The target is a HEAT repeat domain-containing protein from Gammaproteobacteria: MLNNIINKLPDGRAENELAHYLRKLPEHESSALMEILLKHNSDVVRESSLRLIPRVIRDRSVLIKFLDMGLEKKNASGAKPWIKATVSGLGYKKLLQHIKKVAETNPDWILHAWYQLVPLVIKEAPEKIQYLQEIEKIIDAHLCNELKGSWLRTKEAVPI

The starting design is a 90-residue minibinder: MKKEEFEELFKSFGLGLYADVALSQHDYAVKKAQASEEEVEKYYDFQADLLRKAKKEGKTPEQAAKEFFDMLNNSDKSLEEQFQKWLKEQ

The two are predicted to dock like this:
Amino acid sequence: MLNNIINKLPDGRAENELAHYLRKLPEHESSALMEILLKHNSDVVRESSLRLIPRVIRDRSVLIKFLDMGLEKKNASGAKPWIKATVSGLGYKKLLQHIKKVAETNPDWILHAWYQLVPLVIKEAPEKIQYLQEIEKIIDAHLCNELKGSWLRTKEAVPI
Amino acid sequence: MKKEEFEELFKSFGLGLYADVALSQHDYAVKKAQASEEEVEKYYDFQADLLRKAKKEGKTPEQAAKEFFDMLNNSDKSLEEQFQKWLKEQ
Repeated sequence: MLNNIINKLPDGRAENELAHYLRKLPEHESSALMEILLKHNSDVVRESSLRLIPRVIRDRSVLIKFLDMGLEKKNASGAKPWIKATVSGLGYKKLLQHIKKVAETNPDWILHAWYQLVPLVIKEAPEKIQYLQEIEKIIDAHLCNELKGSWLRTKEAVPI
Repeated sequence: MKKEEFEELFKSFGLGLYADVALSQHDYAVKKAQASEEEVEKYYDFQADLLRKAKKEGKTPEQAAKEFFDMLNNSDKSLEEQFQKWLKEQ
């Protein structure tokens, strides 16, 4: 049953059927299935699953887990879909508070996301720019020497 | 083994919730590789041995599921190497 729905993705009706199925499950089950779908070997299934996050996942701790999954990829061109998928339920305040925490322990994750994060905040939550300034300082303080050149270029490309 | 036998084995470990996702990942991989029926059946046998080993080691269904999907989500090259090693041991 679920296999047939997954095989029809990215069809919009199939996405709606999948969202409906997942919303009827207990939260821990829908979260576990979503995590597996977000790791599916098909790009199409993964992309559809990202679009479903705002429709299916309400639990803030699960949204933070999924944000970290995206940040951990350290994919500068791929960070935006993960941020957009999770910010709907988190809001920019909670999202940026978490990114600030991640920058202390894993500044390289945020370095790679910076190029797409900064324009999103400027466009969608300009009143939160002070968080970006704080995160920038944290990355400056915690980033390993090997990445400082890349970080300098990234800051120049997306000035706050 | 056949796809249906693998599905029933997967369910017998308490993994029924995840069975359809595992099958969809396999269907995608088989389609991309244009695998023969014999190759598909041997690959199911390989995965069945991994699941039986986890059960024999006393792993819970949740532990077995995590390891199974972590293995599937690793690089295709690592999984292929494990499969080829398993084939030589049969």

The site is mostly helical, with hydrophobic target residues I6, A32, L33, I36 and L37 flanked by polar ones such as N3, K39, H40 and N41. The binder meets it mainly through helix 2, from L17 to Y28, with help from F69 and N73 on helix 4. Every structure and binding outcome here comes from computation, not experiment. Each step changes binder residues in the reference, the best design so far.

Step 1. What does S24F/D27E/D70N do to the starting design?

Prediction: Binding is weaker. On helix 2, binder S24 lies against target I6 and hydrogen bonds to H40, while binder D27 hydrogen bonds to target N3. D70, on helix 4, only grazes target K39. Phenylalanine replaces a small hydroxyl side chain with a bulky ring, a plausible cause, but the variant has no reliable placement in which to check.

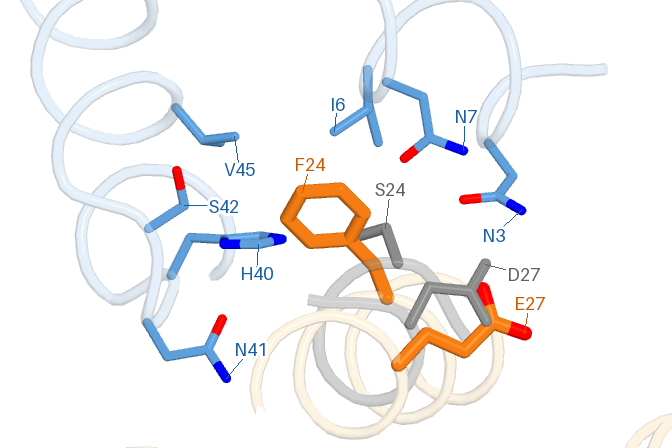
S24F and D27E overlaid on the reference pose near target N3, I6, N7 and H40, with old side chains gray, new ones orange and target residues blue. These views use one predicted model apiece and draw its polar contacts as dashes; only those that persist from model to model count as bonds in the text.

Step 2. How does S24A/D70F fare?

Prediction: Affinity falls, and the binding mode is uncertain. Alanine cannot crowd the site, but it lacks the hydroxyl that bonds to target H40, suggesting that smallness alone is insufficient at position 24. The new phenylalanine near target K39 could also be responsible.

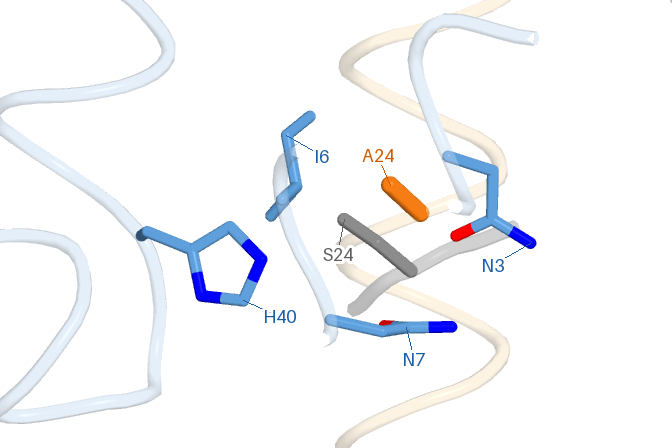
S24A overlaid on the reference pose beside target N3, I6, N7 and H40.

Step 3. What follows from K3R/N73A?

Prediction: Binding is much stronger, and this becomes the reference. Position 3, on binder helix 1, stays positive and still only brushes target N3. Binder N73 rests against target K39, whereas alanine hardly reaches it. Elsewhere, binder D20 gains a hydrogen bond to the backbone of target N3. Helix 2 may settle better, but these modest differences do not fully explain the gain or show which change supplies it.

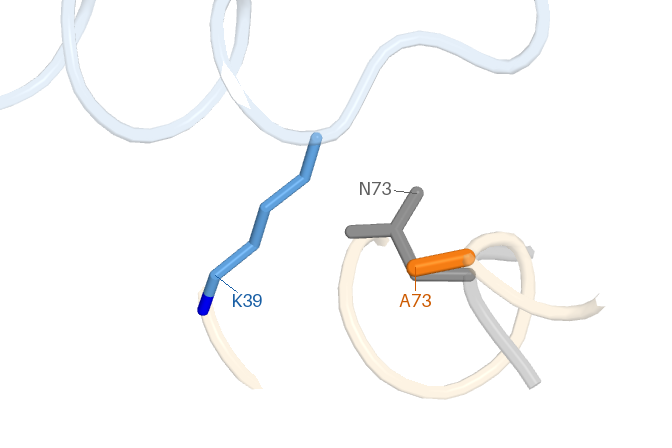
N73A beside target K39.

Step 4. What is the effect of A29S/A65G?

Prediction: The pair is strongly deleterious, leaving no dependable model of the complex. Binder A29 on helix 2 just touches target N41, and A65 on helix 4 just touches target I36, so lost contacts explain little. Serine and glycine both favor helices less than alanine does, which may unsettle the binder's fold.

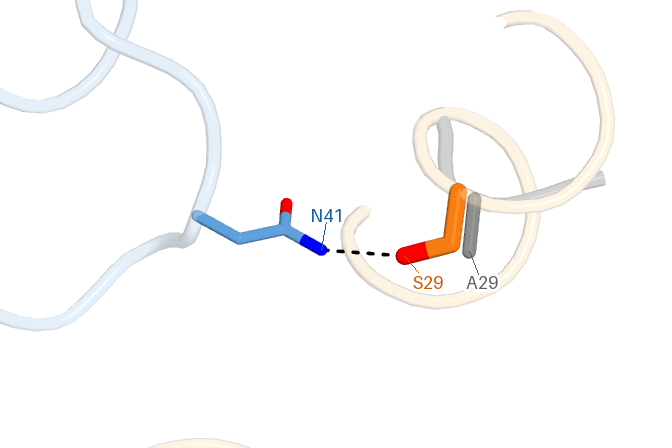
A29S beside target N41.

Step 5. How does the reference respond to L17R/D20T/S24N?

Prediction: Affinity falls sharply, with no settled binding mode. Binder L17 packs against target E29 and L33, and D20 hydrogen bonds to the backbone of target L2 and N3. Arginine might pair with E29, but it brings charge next to hydrophobic L33. Threonine lacks the carboxylate of D20, and asparagine alters the group that meets H40. Any of these could contribute.

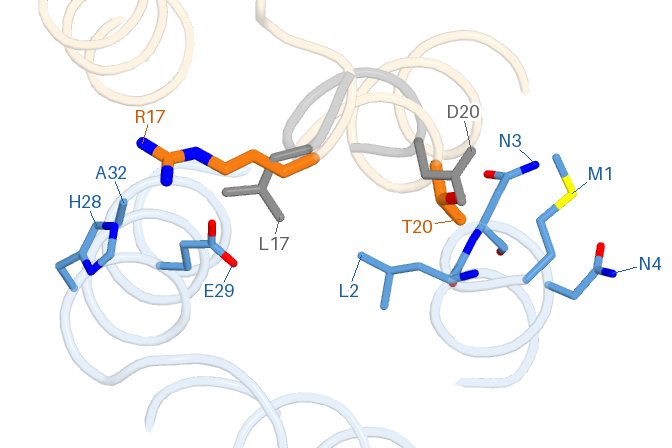
L17R and D20T overlaid on the reference pose near target L2, N3, E29 and A32.

Step 6. What happens with Y18I/D27N?

Prediction: Binding is much weaker, and the variant cannot be placed with confidence. The ring of binder Y18 covers target A32, L33 and I36, and the shorter, branched isoleucine probably cannot span that patch. D27 now has only glancing contact with target N3 and N7, making it the less obvious suspect.

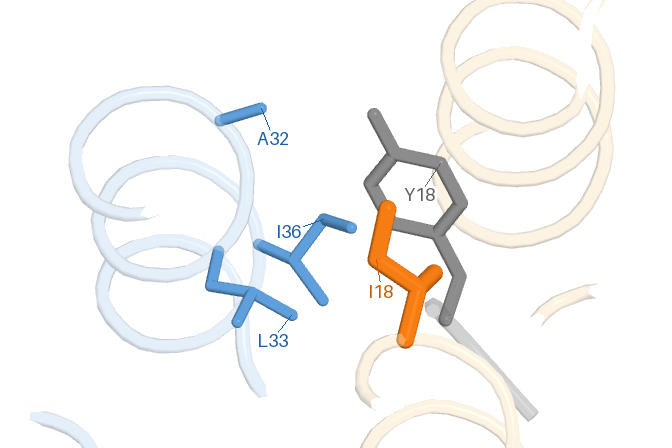
Y18I beside target A32, L33 and I36.

Step 7. Where does E7D/A65L lead?

Prediction: The changes are strongly deleterious and leave the pose unresolved. Binder E7, on helix 1, has no lasting target contact, though aspartate suits helices less well. Leucine adds bulk where A65 skims target I36. Since both glycine and leucine appear in losing variants, position 65 may need a small, helix-forming residue, though neither is tested alone.

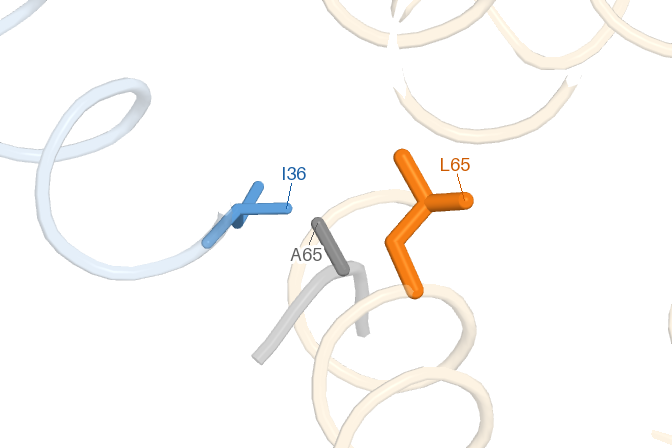
A65L beside target I36.

Step 8. What does R3F/L17Q/L23M bring?

Prediction: Affinity drops steeply, and no trustworthy pose emerges. Binder R3 and L23 are both marginal neighbors of target N3. The more substantial contact at stake is binder L17 against target E29 and L33, where the polar amide of glutamine is probably a poor substitute for leucine.

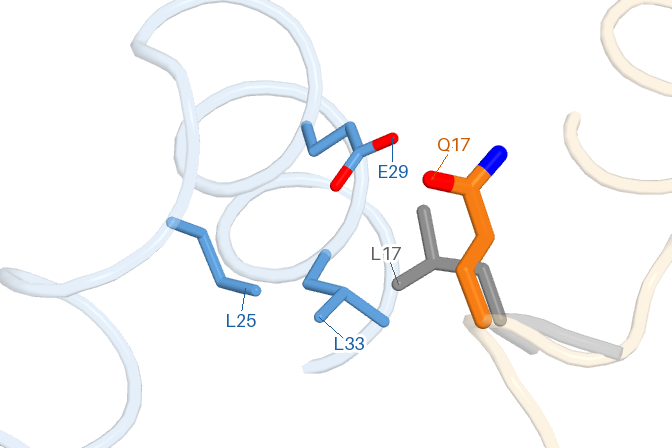
L17Q overlaid on the reference pose near target L25, E29 and L33.

Step 9. How does L17T/S24A/V40K compare with the reference?

Prediction: Binding is far weaker, with the placement in doubt. Threonine offers target L33 less hydrophobic surface than leucine, and alanine again removes the hydroxyl that meets target H40. Binder V40, on helix 3, makes no consistent target contact, so lysine there would probably act through the fold, if at all.

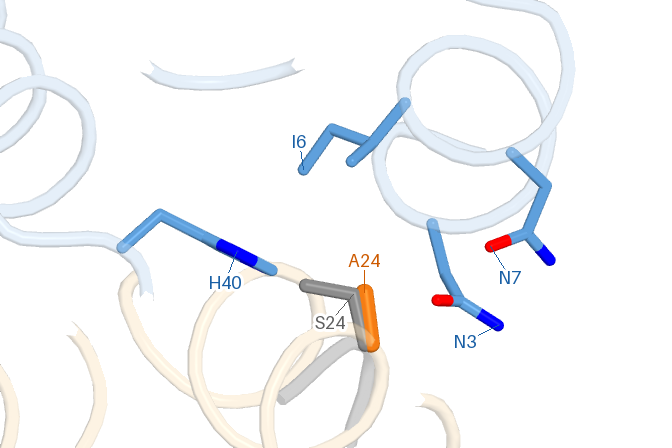
S24A overlaid on the reference pose beside target N3, I6, N7 and H40.

Step 10. What comes of L17Q/F69Y?

Prediction: The pair is highly deleterious and gives no credible complex. Binder L17 and F69 sit against target L33 and I36 respectively, and both changes add polarity to this hydrophobic surface. Every replacement of L17 is more polar and accompanies a large loss, which suggests a preference for leucine but leaves the role of F69Y unclear.

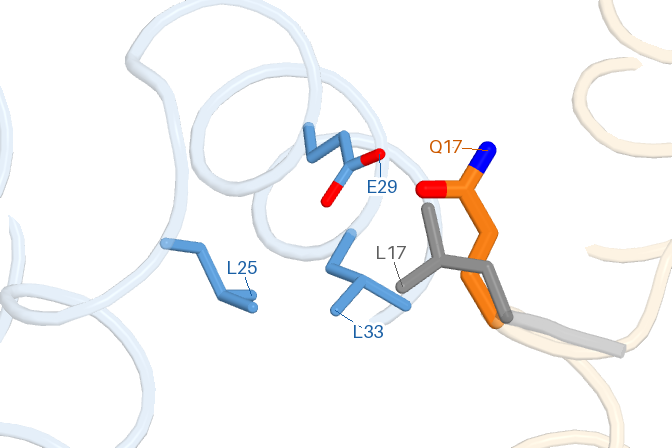
L17Q overlaid on the reference pose near target L25, E29 and L33.

Step 11. What does A19V/D27E do?

Prediction: Affinity rises, and both changes join the reference. Position 19, on helix 2, stays clear of the target. Where D27 only grazes target N3 and N7, glutamate hydrogen bonds to both, probably because its extra methylene brings the carboxylate within reach. Valine may still contribute indirectly. D27E also appears in step 1, so that loss more likely reflects its companions or the different background.

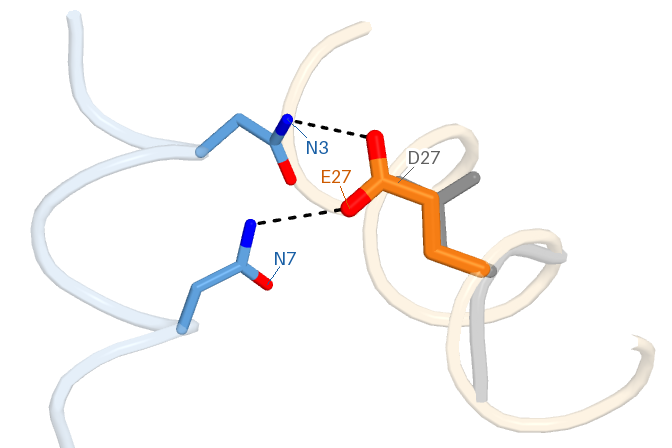
D27E beside target N3 and N7.

Step 12. What is the outcome of D20Y/S24N/Q25N?

Prediction: Binding weakens greatly, and the pose becomes unreliable. Binder D20 bonds to the backbone of target L2, S24 bonds to H40, and Q25 lies along H40 and N41. Tyrosine removes the carboxylate, while asparagine is larger than serine and shorter than glutamine. These polar contacts seem to need particular geometry, though the changes cannot be separated.

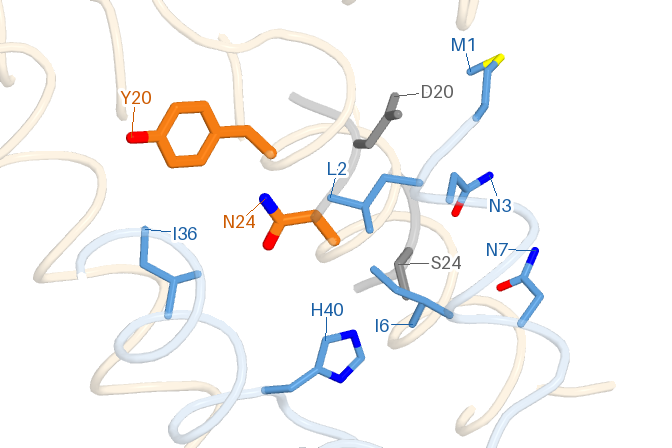
D20Y and S24N overlaid on the reference pose near target L2, N3, I6 and H40.

Step 13. How does Y18L/E27S/D70N perform?

Prediction: Affinity falls a long way, with no convincing pose. Leucine, like isoleucine, lacks the broad ring that binder Y18 sets against target A32 and I36. Serine is probably too short for the bonds E27 makes to target N3 and N7. Binder D70 forms a salt bridge with target K39 in this reference, which neutral asparagine cannot keep.

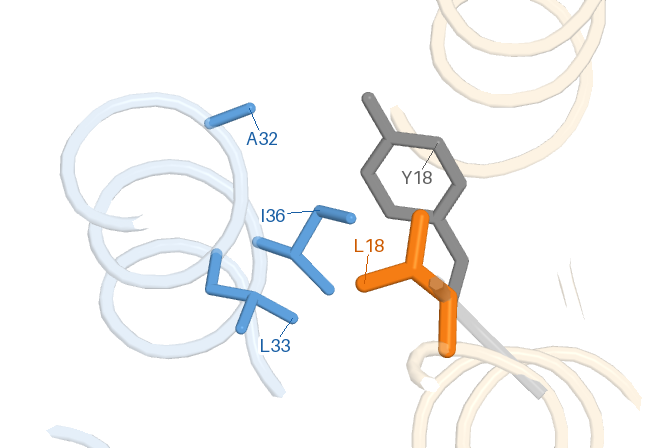
Y18L beside target A32, L33 and I36.

Step 14. What results from Q47M/G58A/E67L?

Prediction: The set is beneficial and is carried forward. These binder positions lie in helix 3, a loop and helix 4 respectively, and none keeps contact with the target before or after. Yet target N41 gains hydrogen bonds from binder Q25 and the backbone of L72. The more hydrophobic residues may adjust the binder's own packing, but the contacts do not reveal how.

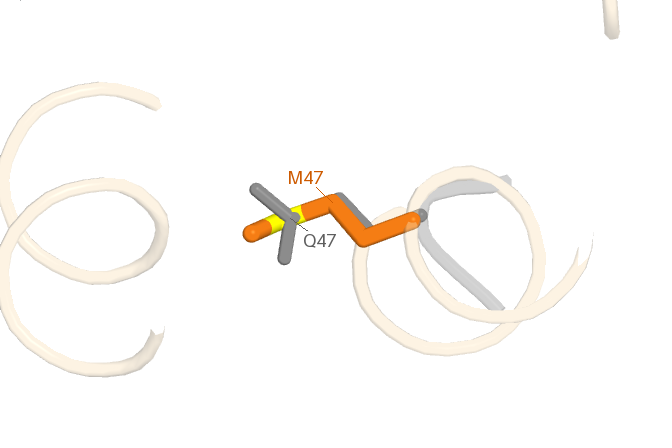
Q47M, with no target residue close enough to be drawn.

Step 15. What is the effect of E62V/L72V?

Prediction: The pair is roughly neutral, so the reference stays. On helix 4, valine loses the hydrogen bond and packing that E62 makes with target H28, suggesting these are dispensable. Position 72 keeps its bond to target N41, as expected for a backbone interaction. Binder Q25 trades a hydrogen bond to N41 for packing against it.

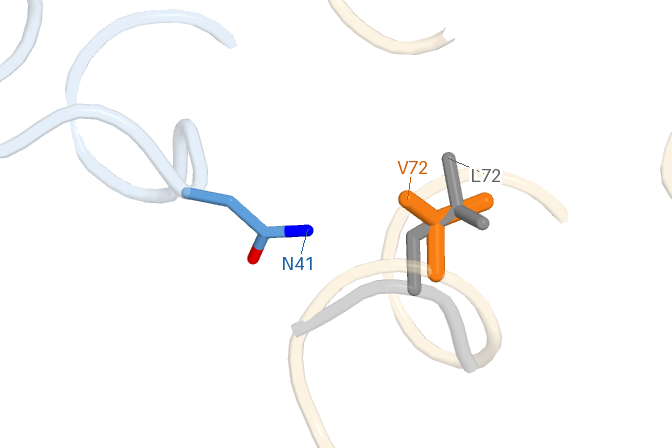
L72V beside target N41.

Step 16. What does V21R/E27Y/Y28N do?

Prediction: Binding is much weaker, and no stable placement is found. Arginine puts a long, charged side chain where binder V21 nestles against target I36 and L37, a likely mismatch. Tyrosine at 27 removes the carboxylate bonded to target N7, and asparagine at 28 removes the ring lying on target N41 and S42.

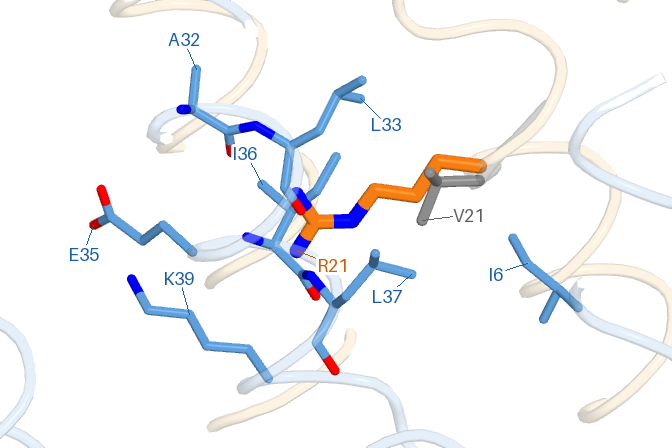
V21R overlaid on the reference pose near target L33, I36 and L37.

The best design comes from step 14 and carries K3R/A19V/D27E/Q47M/G58A/E67L/N73A. Its interface is modelled with confidence, and its predicted binding is much stronger than that of the starting design: MKREEFEELFKSFGLGLYVDVALSQHEYAVKKAQASEEEVEKYYDFMADLLRKAKKEAKTPEQAAKLFFDMLANSDKSLEEQFQKWLKEQ

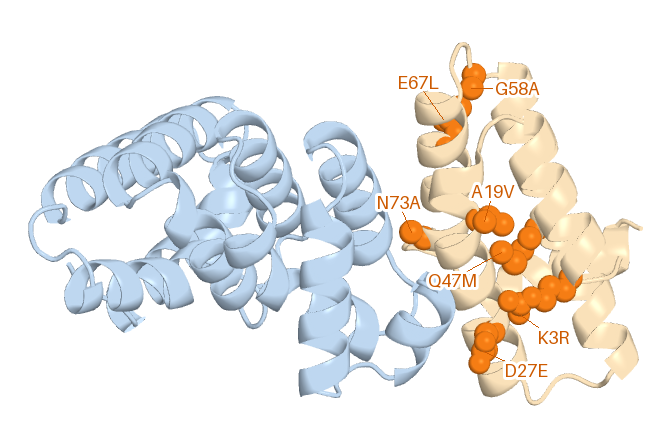
The whole final complex, with the target pale blue, the binder pale orange and side chains that differ from the start as orange spheres.

For this target, the predictions favor a hydrophobic center over target A32, L33, I36 and L37: leucine at binder position 17, a broad aromatic ring at 18, valine at 21 and phenylalanine at 69. Around it they favor polar side chains of the right length: binder D20 for the backbone of target L2, S24 for H40, Q25 for N41 and E27 for N7. Binder Y28 covers target N41 and S42, and D70 pairs with target K39, although binder K66 leaves a like charge nearby. The contact with target H28 appears optional.

The predictions disfavor charge or added polarity in the hydrophobic center, an aliphatic residue at 18, replacement of D20 or S24, and glycine or bulk at 65. Because every step combines changes, these preferences are inferences from recurring patterns and modelled contacts.